# Side chains at the interface of a minibinder and a DUF6932 protein

The starting design is a 63-residue minibinder built on three helices. It has no well-defined position on its target, a DUF6932 family protein from Xanthomonadaceae.

Target sequence: MQSVAEFNRAIAESYRLAKKSGFPAFPLGVGRSNPVNATPFLERIDRIWEMGTDPIREQLLRRLASLLDILRAAEVEPLALLVGGSFLRPPVICKDLDCVLFYQCDHDPASLLQGYRCRIGKVGVDVRFVPVDSDPLVVLKSAIYFGTLYTMQKTGDSERAGAVLFDCRKQGRGE

Starting binder: PTLREVIYRLAGPDEDEARKIAREMLREAFEAERPETGDTDEELEEFVQQILNHLFGPEDEQN

Predicted starting complex, target first:
């Protein structure tokens, strides 16, 4: 039986190992049968800023941060952000940030989300929005779909690309 | 702190002042990206108003 603490340690170690090799779907030297060891890798959203190693990524991250701040102010609560593509692999050149935001909201934010998606897409942030408080099967289907989609690229020597699922929840903890 | 917390710290309990401050902050933030987005003045103001409606609820009129 695996405790929560053991699971969390394994998750953090898996992210760290995957990052060293550019987040392949399956990092080398990991157990093949444990889903903790493979895409999507889990980490706190605070760690996404480490990807800002060049001006393009810094600008994309600034736009993402503004999106998250405004959504929270409008009581659209971000829960998780699934990120894929070359954005995760500095120093590879990227032009876009491809992501899926899983959110919770007690009201109907559709007009705000559609407006924001259209606007921020013009400046390189391709975000899709998935409400987690509706149908759990829709949430699972979306996560599986985008997770699969992100593995259709490769990270060099024929390894399939992976993704990171960032935890956006407020947990009142620092480092 | 959150954007909402910043706005209410500046405005205090006055909802009209909170709306005014929020509008100014949002307009400034989006104006900086306007050359890339291509928004007209009307499009920018409509988007800002849309956000304000979600922050504070719709307005019936402007007094």
């Amino acid at each position: 039986m695996q405790s929560v603490a053991e699971f969390n340690r394994a998750i953090a170690e898996s992210y760290r190992l995957a990052k060293k090799s550019g987040f392949p779907a399956f990092p080398l030297g990991v157990g093949r049968s444990n889903p903790v060891n493979a895409t999507p890798f889990l980490e706190r959203i605070d760690r996404i800023w480490e990807m800002g190693t060049d001006p393009i990524r810094e600008q994309l991250l600034r736009r993402l941060a503004s999106l998250l701040d405004i959504l929270r102010a409008a009581e659209v609560e971000p829960l998780a952000l699934l990120v894929g593509g070359s954005f995760l692999r500095p120093p590879v050149i990227c032009k876009d940030l491809d992501c899926v935001l899983f959110y919770q909201c007690d009201h109907d934010p559709a007009s705000l989300l559609q407006g924001y998606r259209c606007r921020i897409g013009k400046v390189g942030v391709d975000v899709r929005f998935v409400p987690v408080d509706s149908d759990p099967l829709v949430v699972l289907k979306s996560a599986i779909y985008f997770g699969t989609l992100y593995t259709m690229q490769k990270t060099g020597d024929s390894e399939r690309a992976g993704a990171v699922l960032f935890d956006c929840r407020k947990q009142g903890r620092g480092e | 702190p959150t954007l909402r917390e910043v706005i209410y710290r500046l405005a205090g309990p006055d909802e009209d002042e909170a709306r005014k401050i929020a509008r100014e902050m949002l307009r400034e933030a989006f104006e900086a990206e306007r050359p890339e987005t291509g928004d007209t003045d009307e499009e920018l103001e409509e988007f800002v108003q849309q956000i304000l409606n979600h922050l504070f609820g719709p307005e019936d009129e402007q007094n």

All structures and binding effects here are computed rather than measured, so they may be mistaken. Each round makes one substitution in the binder and compares the result with the parent, the best design up to that point.

## The third helix and the end of the second

Round 1 modifies the binder through Q50E, and its predicted affinity for the target rises. With Gln50 in the third helix, the binder had no settled placement. Glu50 lies against target Ser111 and Leu112, hydrogen bonding to the serine and to the leucine backbone. A carboxylate is a good hydrogen bond acceptor and may help locate the helix, although there is no reliable earlier pose for comparison. Q50E is carried forward.

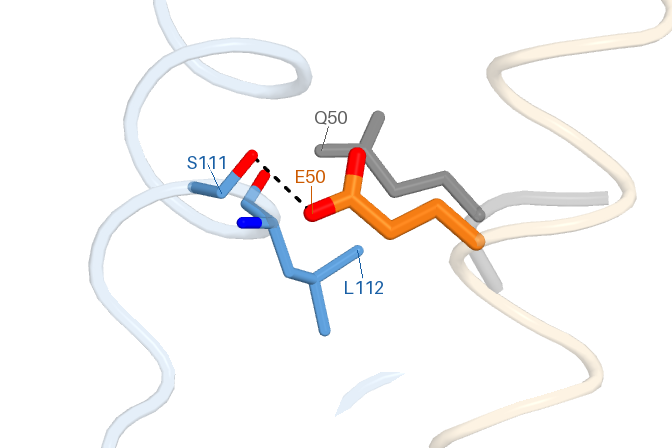
Q50E beside target Ser111 and Leu112, with the old side chain in gray, the new one in orange and target residues in blue. Each close-up shows one of several predicted models, with close polar atoms joined by dashes; some don't hold up in repeat predictions, and the text doesn't count them.

In round 2, the R34Y variant declines in computed affinity. Arg34, in the second helix, makes no lasting contact with the target, yet with tyrosine there the binder can no longer be placed reliably. No broken contact of the arginine accounts for this. Arg34 stays.

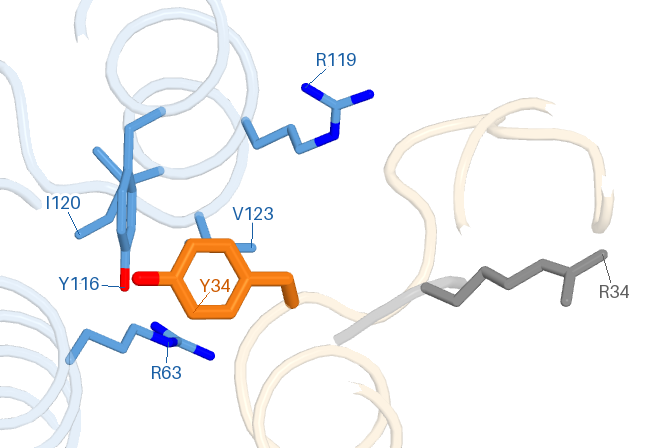
R34Y laid onto the parent's pose, near target Arg63, Tyr116, Arg119, Ile120 and Val123.

Round 3 brings E33D, and the modelled complex seems more tightly bound. Glu33, in the second helix, forms a salt bridge with target Arg63 and rests on Val123. Aspartate keeps both and also pairs with target Arg62, while binder Ile51 gains contact with target Leu112. The charge is unchanged and the side chain is one methylene shorter, so the gain plausibly comes from better placement of the acid. This variant becomes the parent.

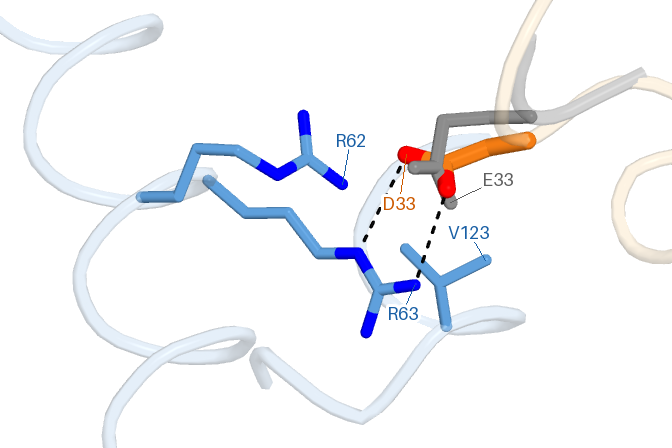
E33D with target Arg62, Arg63 and Val123.

Round 4 tries R34Y on this new parent, and the predicted verdict is much worse. Again an arginine with no regular target partner gives way to tyrosine, and again the pose becomes uncertain. The aromatic ring may be hard to accommodate in this arrangement, but that is only an inference. The parent is unchanged.

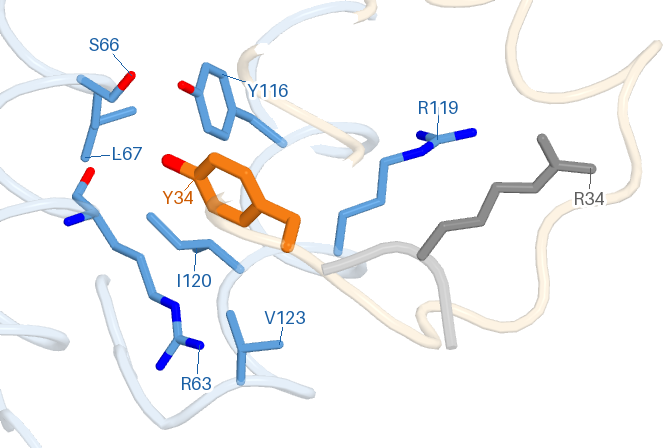
R34Y laid onto the parent's pose, near target residues including Arg63, Ser66, Tyr116 and Arg119.

## A binder loop and the surface around target Ile70

In round 5, P13G is predicted to be very harmful to binding. Position 13 lies in a binder loop, where neither residue holds a contact with the target. Elsewhere, binder Leu3, Phe30 and Ile51 all lose their packing on target Ile70, although binder Arg4 gains a salt bridge with target Glu75. Proline restrains a backbone and glycine frees it, so a looser loop may disturb how the helices meet the target. Pro13 is retained.

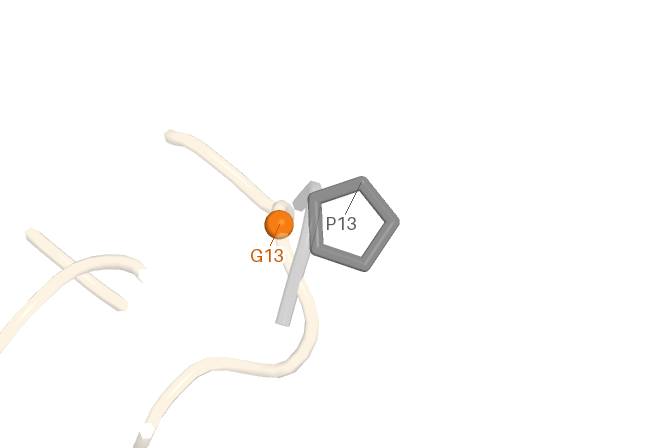
P13G, with no target residue close enough to be drawn.

Introduce L26F in round 6 and what you get is a steep decline in predicted binding. Leucine and phenylalanine both reach target Ile70 from the second helix. With the larger ring, however, binder His54 and Leu55 come away from target Ala74, suggesting that the extra bulk displaces the third helix. The salt bridge from binder Arg4 to target Glu75 appears again without making up the loss. Leu26 stays.

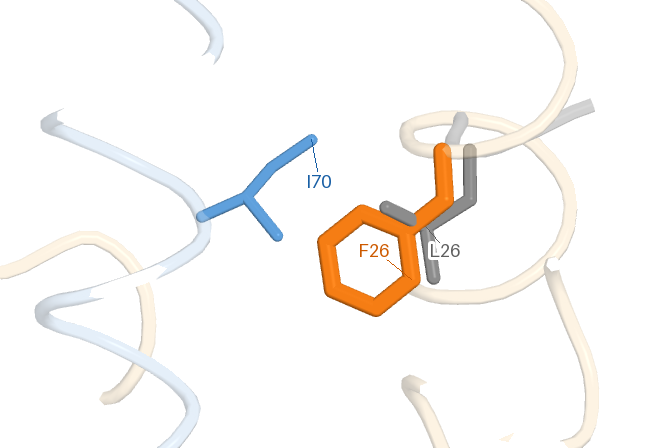
L26F next to target Ile70.

Round 7 changes the binder through A29I, and its computed affinity rises. Ala29, about one helical turn from Leu26, has no consistent contact with the target, whereas isoleucine reaches target Ile70. Covering more of this nonpolar side chain probably explains the gain, which comes even though binder Ile51 loses contact with target Leu112. Ile29 joins the parent.

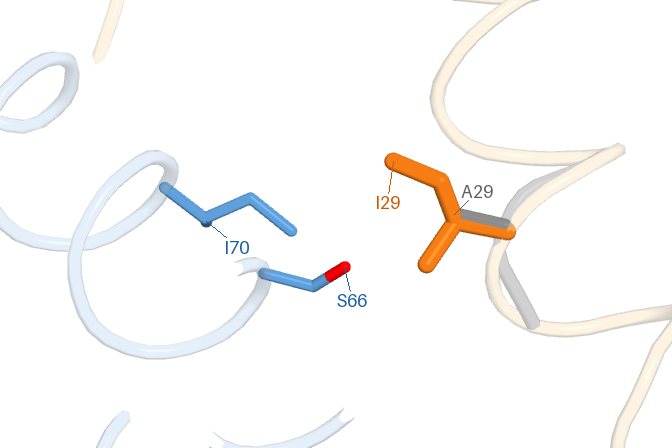
A29I with target Ser66 and Ile70.

For the F30L variant of round 8, predicted affinity declines. Phe30, also in the second helix, packs against both target Ile70 and Tyr116. Leucine only grazes the tyrosine and no longer engages Ile70. Both side chains are hydrophobic, so the reach and broad face of the ring seem to be what this spot needs. Phe30 is kept.

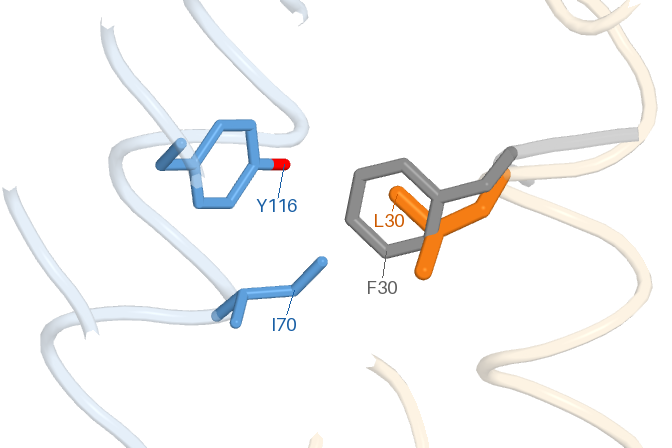
F30L with target Ile70 and Tyr116.

With L55I in round 9, the complex seems more tightly bound in the model. Both isomers sit in the third helix against target Ala73 and Ala74. Isoleucine branches closer to the backbone and may fit this surface differently, but the unchanged partners leave the cause open. Binder Arg4 also gains its salt bridge to target Glu75, though that bridge has already appeared in two losing variants. L55I is carried forward.

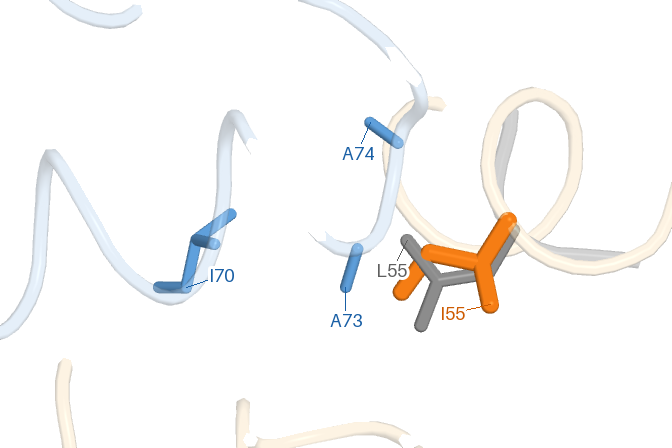
L55I with target Ile70, Ala73 and Ala74.

## Along the second helix

Round 10 returns to R34Y, and the prediction is no real difference. This time the variant has a defined pose. Where Arg34 had no stable partner, Tyr34 packs on target Arg63, Ser66, Tyr116 and Ile120, and hydrogen bonds to Tyr116 and the backbones of Arg63 and Leu67.

Its neighbors rearrange. Binder Phe30 leaves target Ile70, and binder Asp33 trades its Arg63 salt bridge and Val123 packing for hydrogen bonds with target Arg63 and Ser66. Gains and losses appear to cancel, so Arg34 remains. The effect of this tyrosine evidently depends on the rest of the binder.

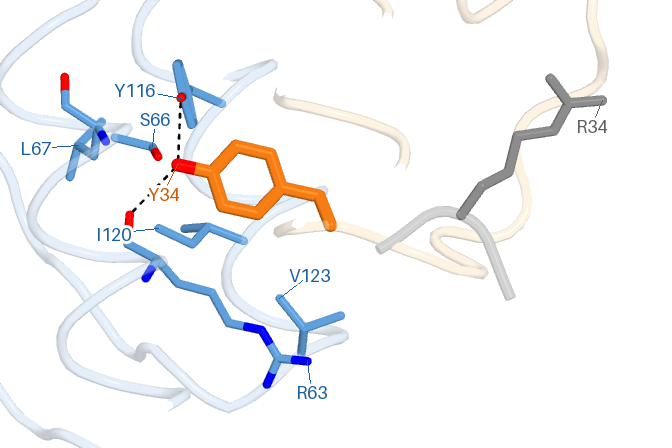
R34Y with the old binder laid onto the new pose, among target residues including Arg63, Ser66, Leu67, Tyr116 and Ile120.

In round 11, K20R is expected to be inconsequential for binding. Neither lysine nor arginine engages the target from this early part of the second helix, and the positive charge is preserved. There is little for the interface to respond to, and Lys20 stays.

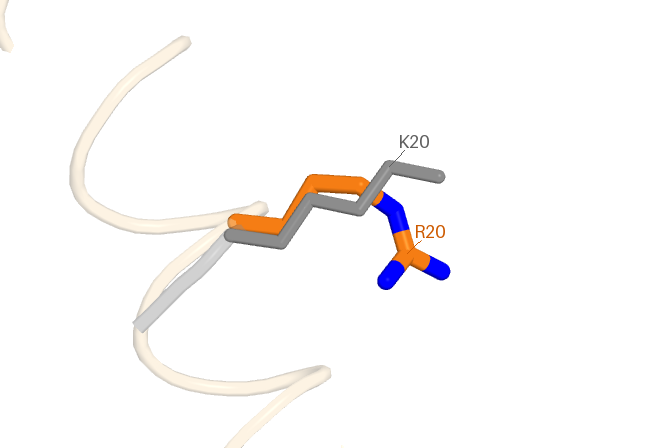
K20R, with no target residue near enough to be shown.

## The rim of the interface and the third helix

Introduce E50Q in round 12 and there is no appreciable shift in predicted binding. This reverses the first substitution. Gln50 keeps the hydrogen bond to target Ser111 and the contact with Leu112, but gives up the packing on the serine and the bond to the leucine backbone. Glutamate helped a binder that had no settled pose, and the later substitutions may have made that help dispensable. With nothing gained, the parent keeps Glu50.

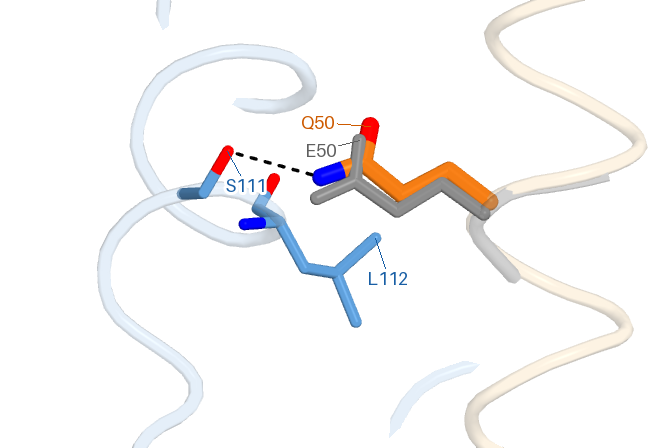
E50Q beside target Ser111 and Leu112.

Round 13 alters the binder through E36R, and its modelled affinity holds steady. Glu36, late in the second helix, leans on target Val123. Arginine does too, and adds a hydrogen bond to the backbone of target Lys122, but it brings a positive charge close to target Arg63. The bond and the repulsion may offset each other, or both may be weak. Glu36 is retained.

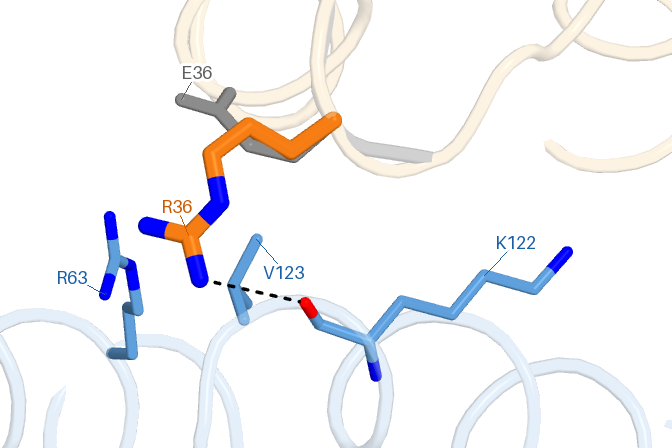
E36R with target Arg63, Lys122 and Val123.

For the R4M variant of round 14, computed affinity is about the same. From the first helix, Arg4 packs on target Ala73, hydrogen bonds to its backbone and forms the salt bridge with Glu75. Methionine keeps only the packing. Next door, binder Leu3 exchanges its contact with target Ala73 for a backbone hydrogen bond with target Asp69. The arginine's polar contacts seem replaceable, perhaps because water competes for them. Arg4 stays.

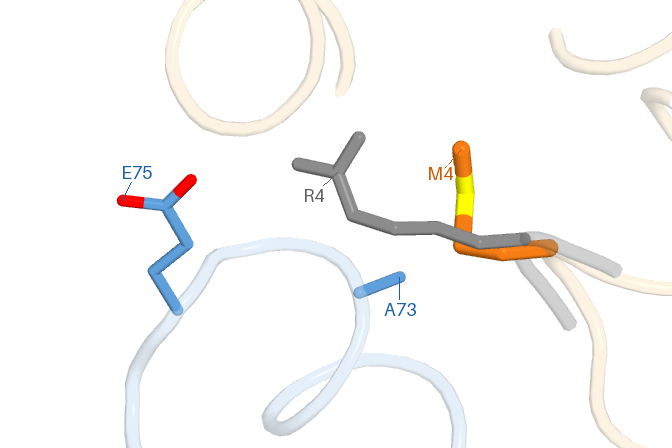
R4M with target Ala73 and Glu75.

With I55F in round 15, the predicted complex seems just as tightly bound. Phenylalanine preserves the packing on target Ala73 and Ala74 and extends to Ile70. There is apparently room for a ring, but the added contact brings no clear benefit. Since isoleucine also outperformed leucine, which is the same size, bulk alone does not explain this position. Ile55 is kept.

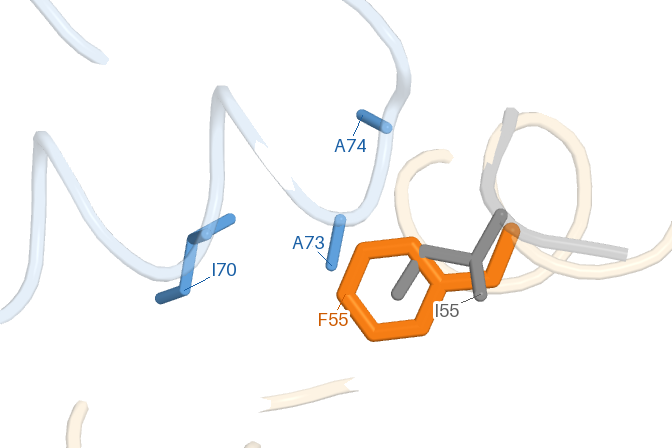
I55F with target Ile70, Ala73 and Ala74.

Round 16 tests E36K, and the computed verdict is no difference. Like arginine, lysine retains the contact with target Val123 and puts a like charge near target Arg63, but it lacks the bond to Lys122. That it fares no worse suggests that neither this bond nor the repulsion counts for much. All three residues offer a run of methylene groups that can rest on the valine. Glu36 remains.

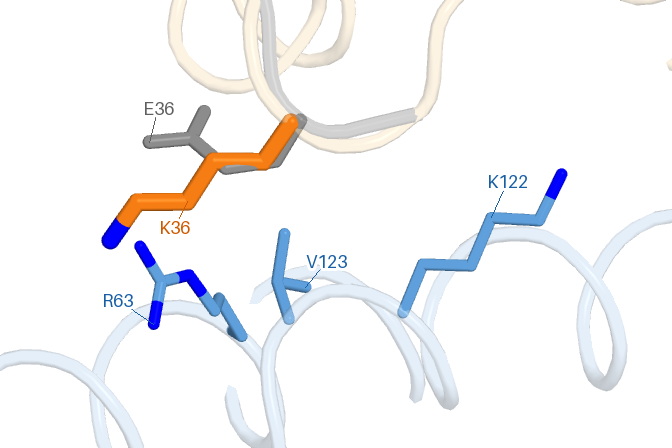
E36K with target Arg63, Lys122 and Val123.

In round 17, R4L has no notable predicted effect on binding. Leucine behaves as methionine did, packing on target Ala73 without the backbone hydrogen bond or the Glu75 salt bridge. Binder Leu3 again leaves target Ala73 and gains a backbone hydrogen bond with target Asp69. Two uncharged replacements now suggest that nonpolar contact is enough at position 4. The parent keeps Arg4.

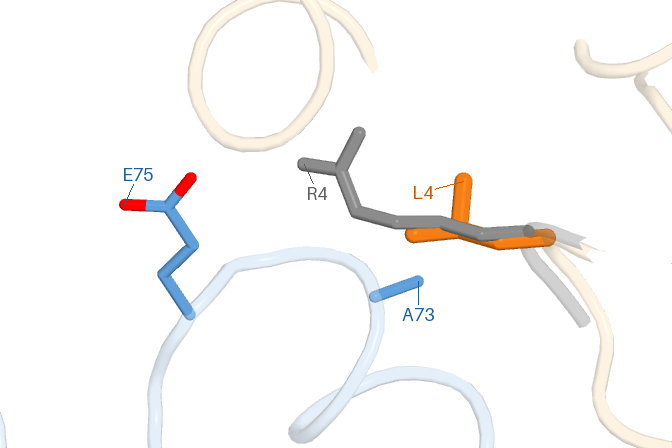
R4L with target Ala73 and Glu75.

## The nonpolar face of the binder

Introduce L26G in round 18 and predicted binding drops sharply. Glycine removes the side chain that packs on target Ile70, and the binder no longer settles into a definite pose. Glycine also tends to destabilize helices, so the fold may suffer along with the contact. Taken with L26F, this suggests a space suited to a medium-sized hydrophobic residue. Leu26 stays.

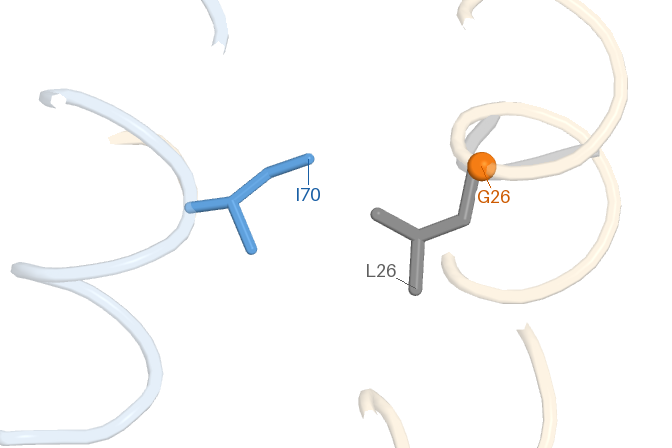
L26G next to target Ile70.

Round 19 modifies the binder through F47Y, and its expected affinity holds steady. Phe47, in the third helix, lies across target Leu112, Gly115, Tyr116 and Arg119, where the glycine leaves room for a flat ring. Tyrosine keeps the packing on all but Leu112 and hydrogen bonds to the backbones of Leu112 and Tyr116. Binder Phe30 also gains contact with target Arg119. Burying a hydroxyl costs it its bonds to water, which may cancel the benefit. Phe47 is retained.

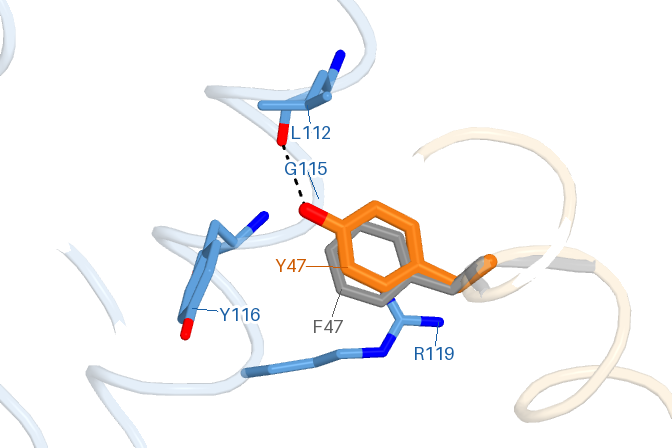
F47Y with target Leu112, Gly115, Tyr116 and Arg119.

## What this target wants from a binder

The best design is the parent established in round 9, carrying Q50E, E33D, A29I and L55I. It is predicted to bind far better than the starting design, and its modelled interface is well defined.

Final binder: PTLREVIYRLAGPDEDEARKIAREMLREIFEADRPETGDTDEELEEFVQEILNHIFGPEDEQN

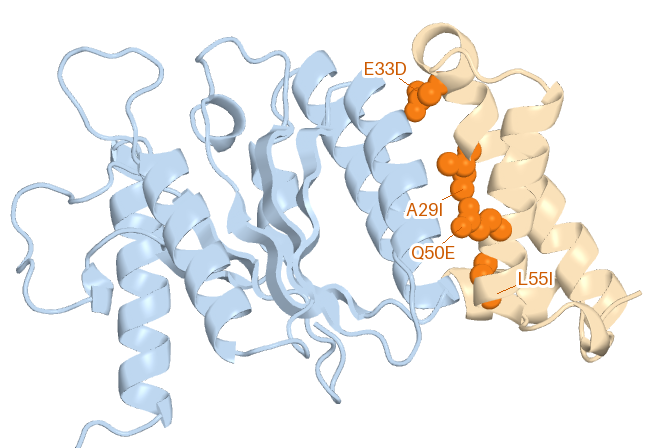
The whole final complex, with the target in pale blue, the binder in pale orange and the side chains that differ from the start as orange spheres.

The predictions favor a closely fitted nonpolar surface around target Ile70, supplied by binder Leu3, Leu26, Ile29, Phe30 and Ile51. Among the residues tried, the binder does best with leucine at 26, isoleucine at 29 and phenylalanine at 30. At 55, isoleucine or phenylalanine serves against target Ala73 and Ala74. At 47, either phenylalanine or tyrosine suits the surface around target Gly115 and Tyr116.

Among the polar positions, the models prefer the short acid Asp33 facing target Arg63. Binder Glu50, beside target Ser111 and Leu112, helps early, though glutamine does as well in the finished interface. Binder Asp39 pairs with target Arg119, but its importance is untested. Positions 4 and 36 tolerate changes of charge, with every residue tried keeping its packing on target Ala73 or Val123, respectively.

The predictions argue against phenylalanine or glycine at binder position 26, leucine at 30 and glycine in place of Pro13. Tyrosine at 34 is neutral at best. Across these rounds, additional contacts alone do not ensure better predicted binding, and the variants that lose packing on target Ile70 never come out ahead.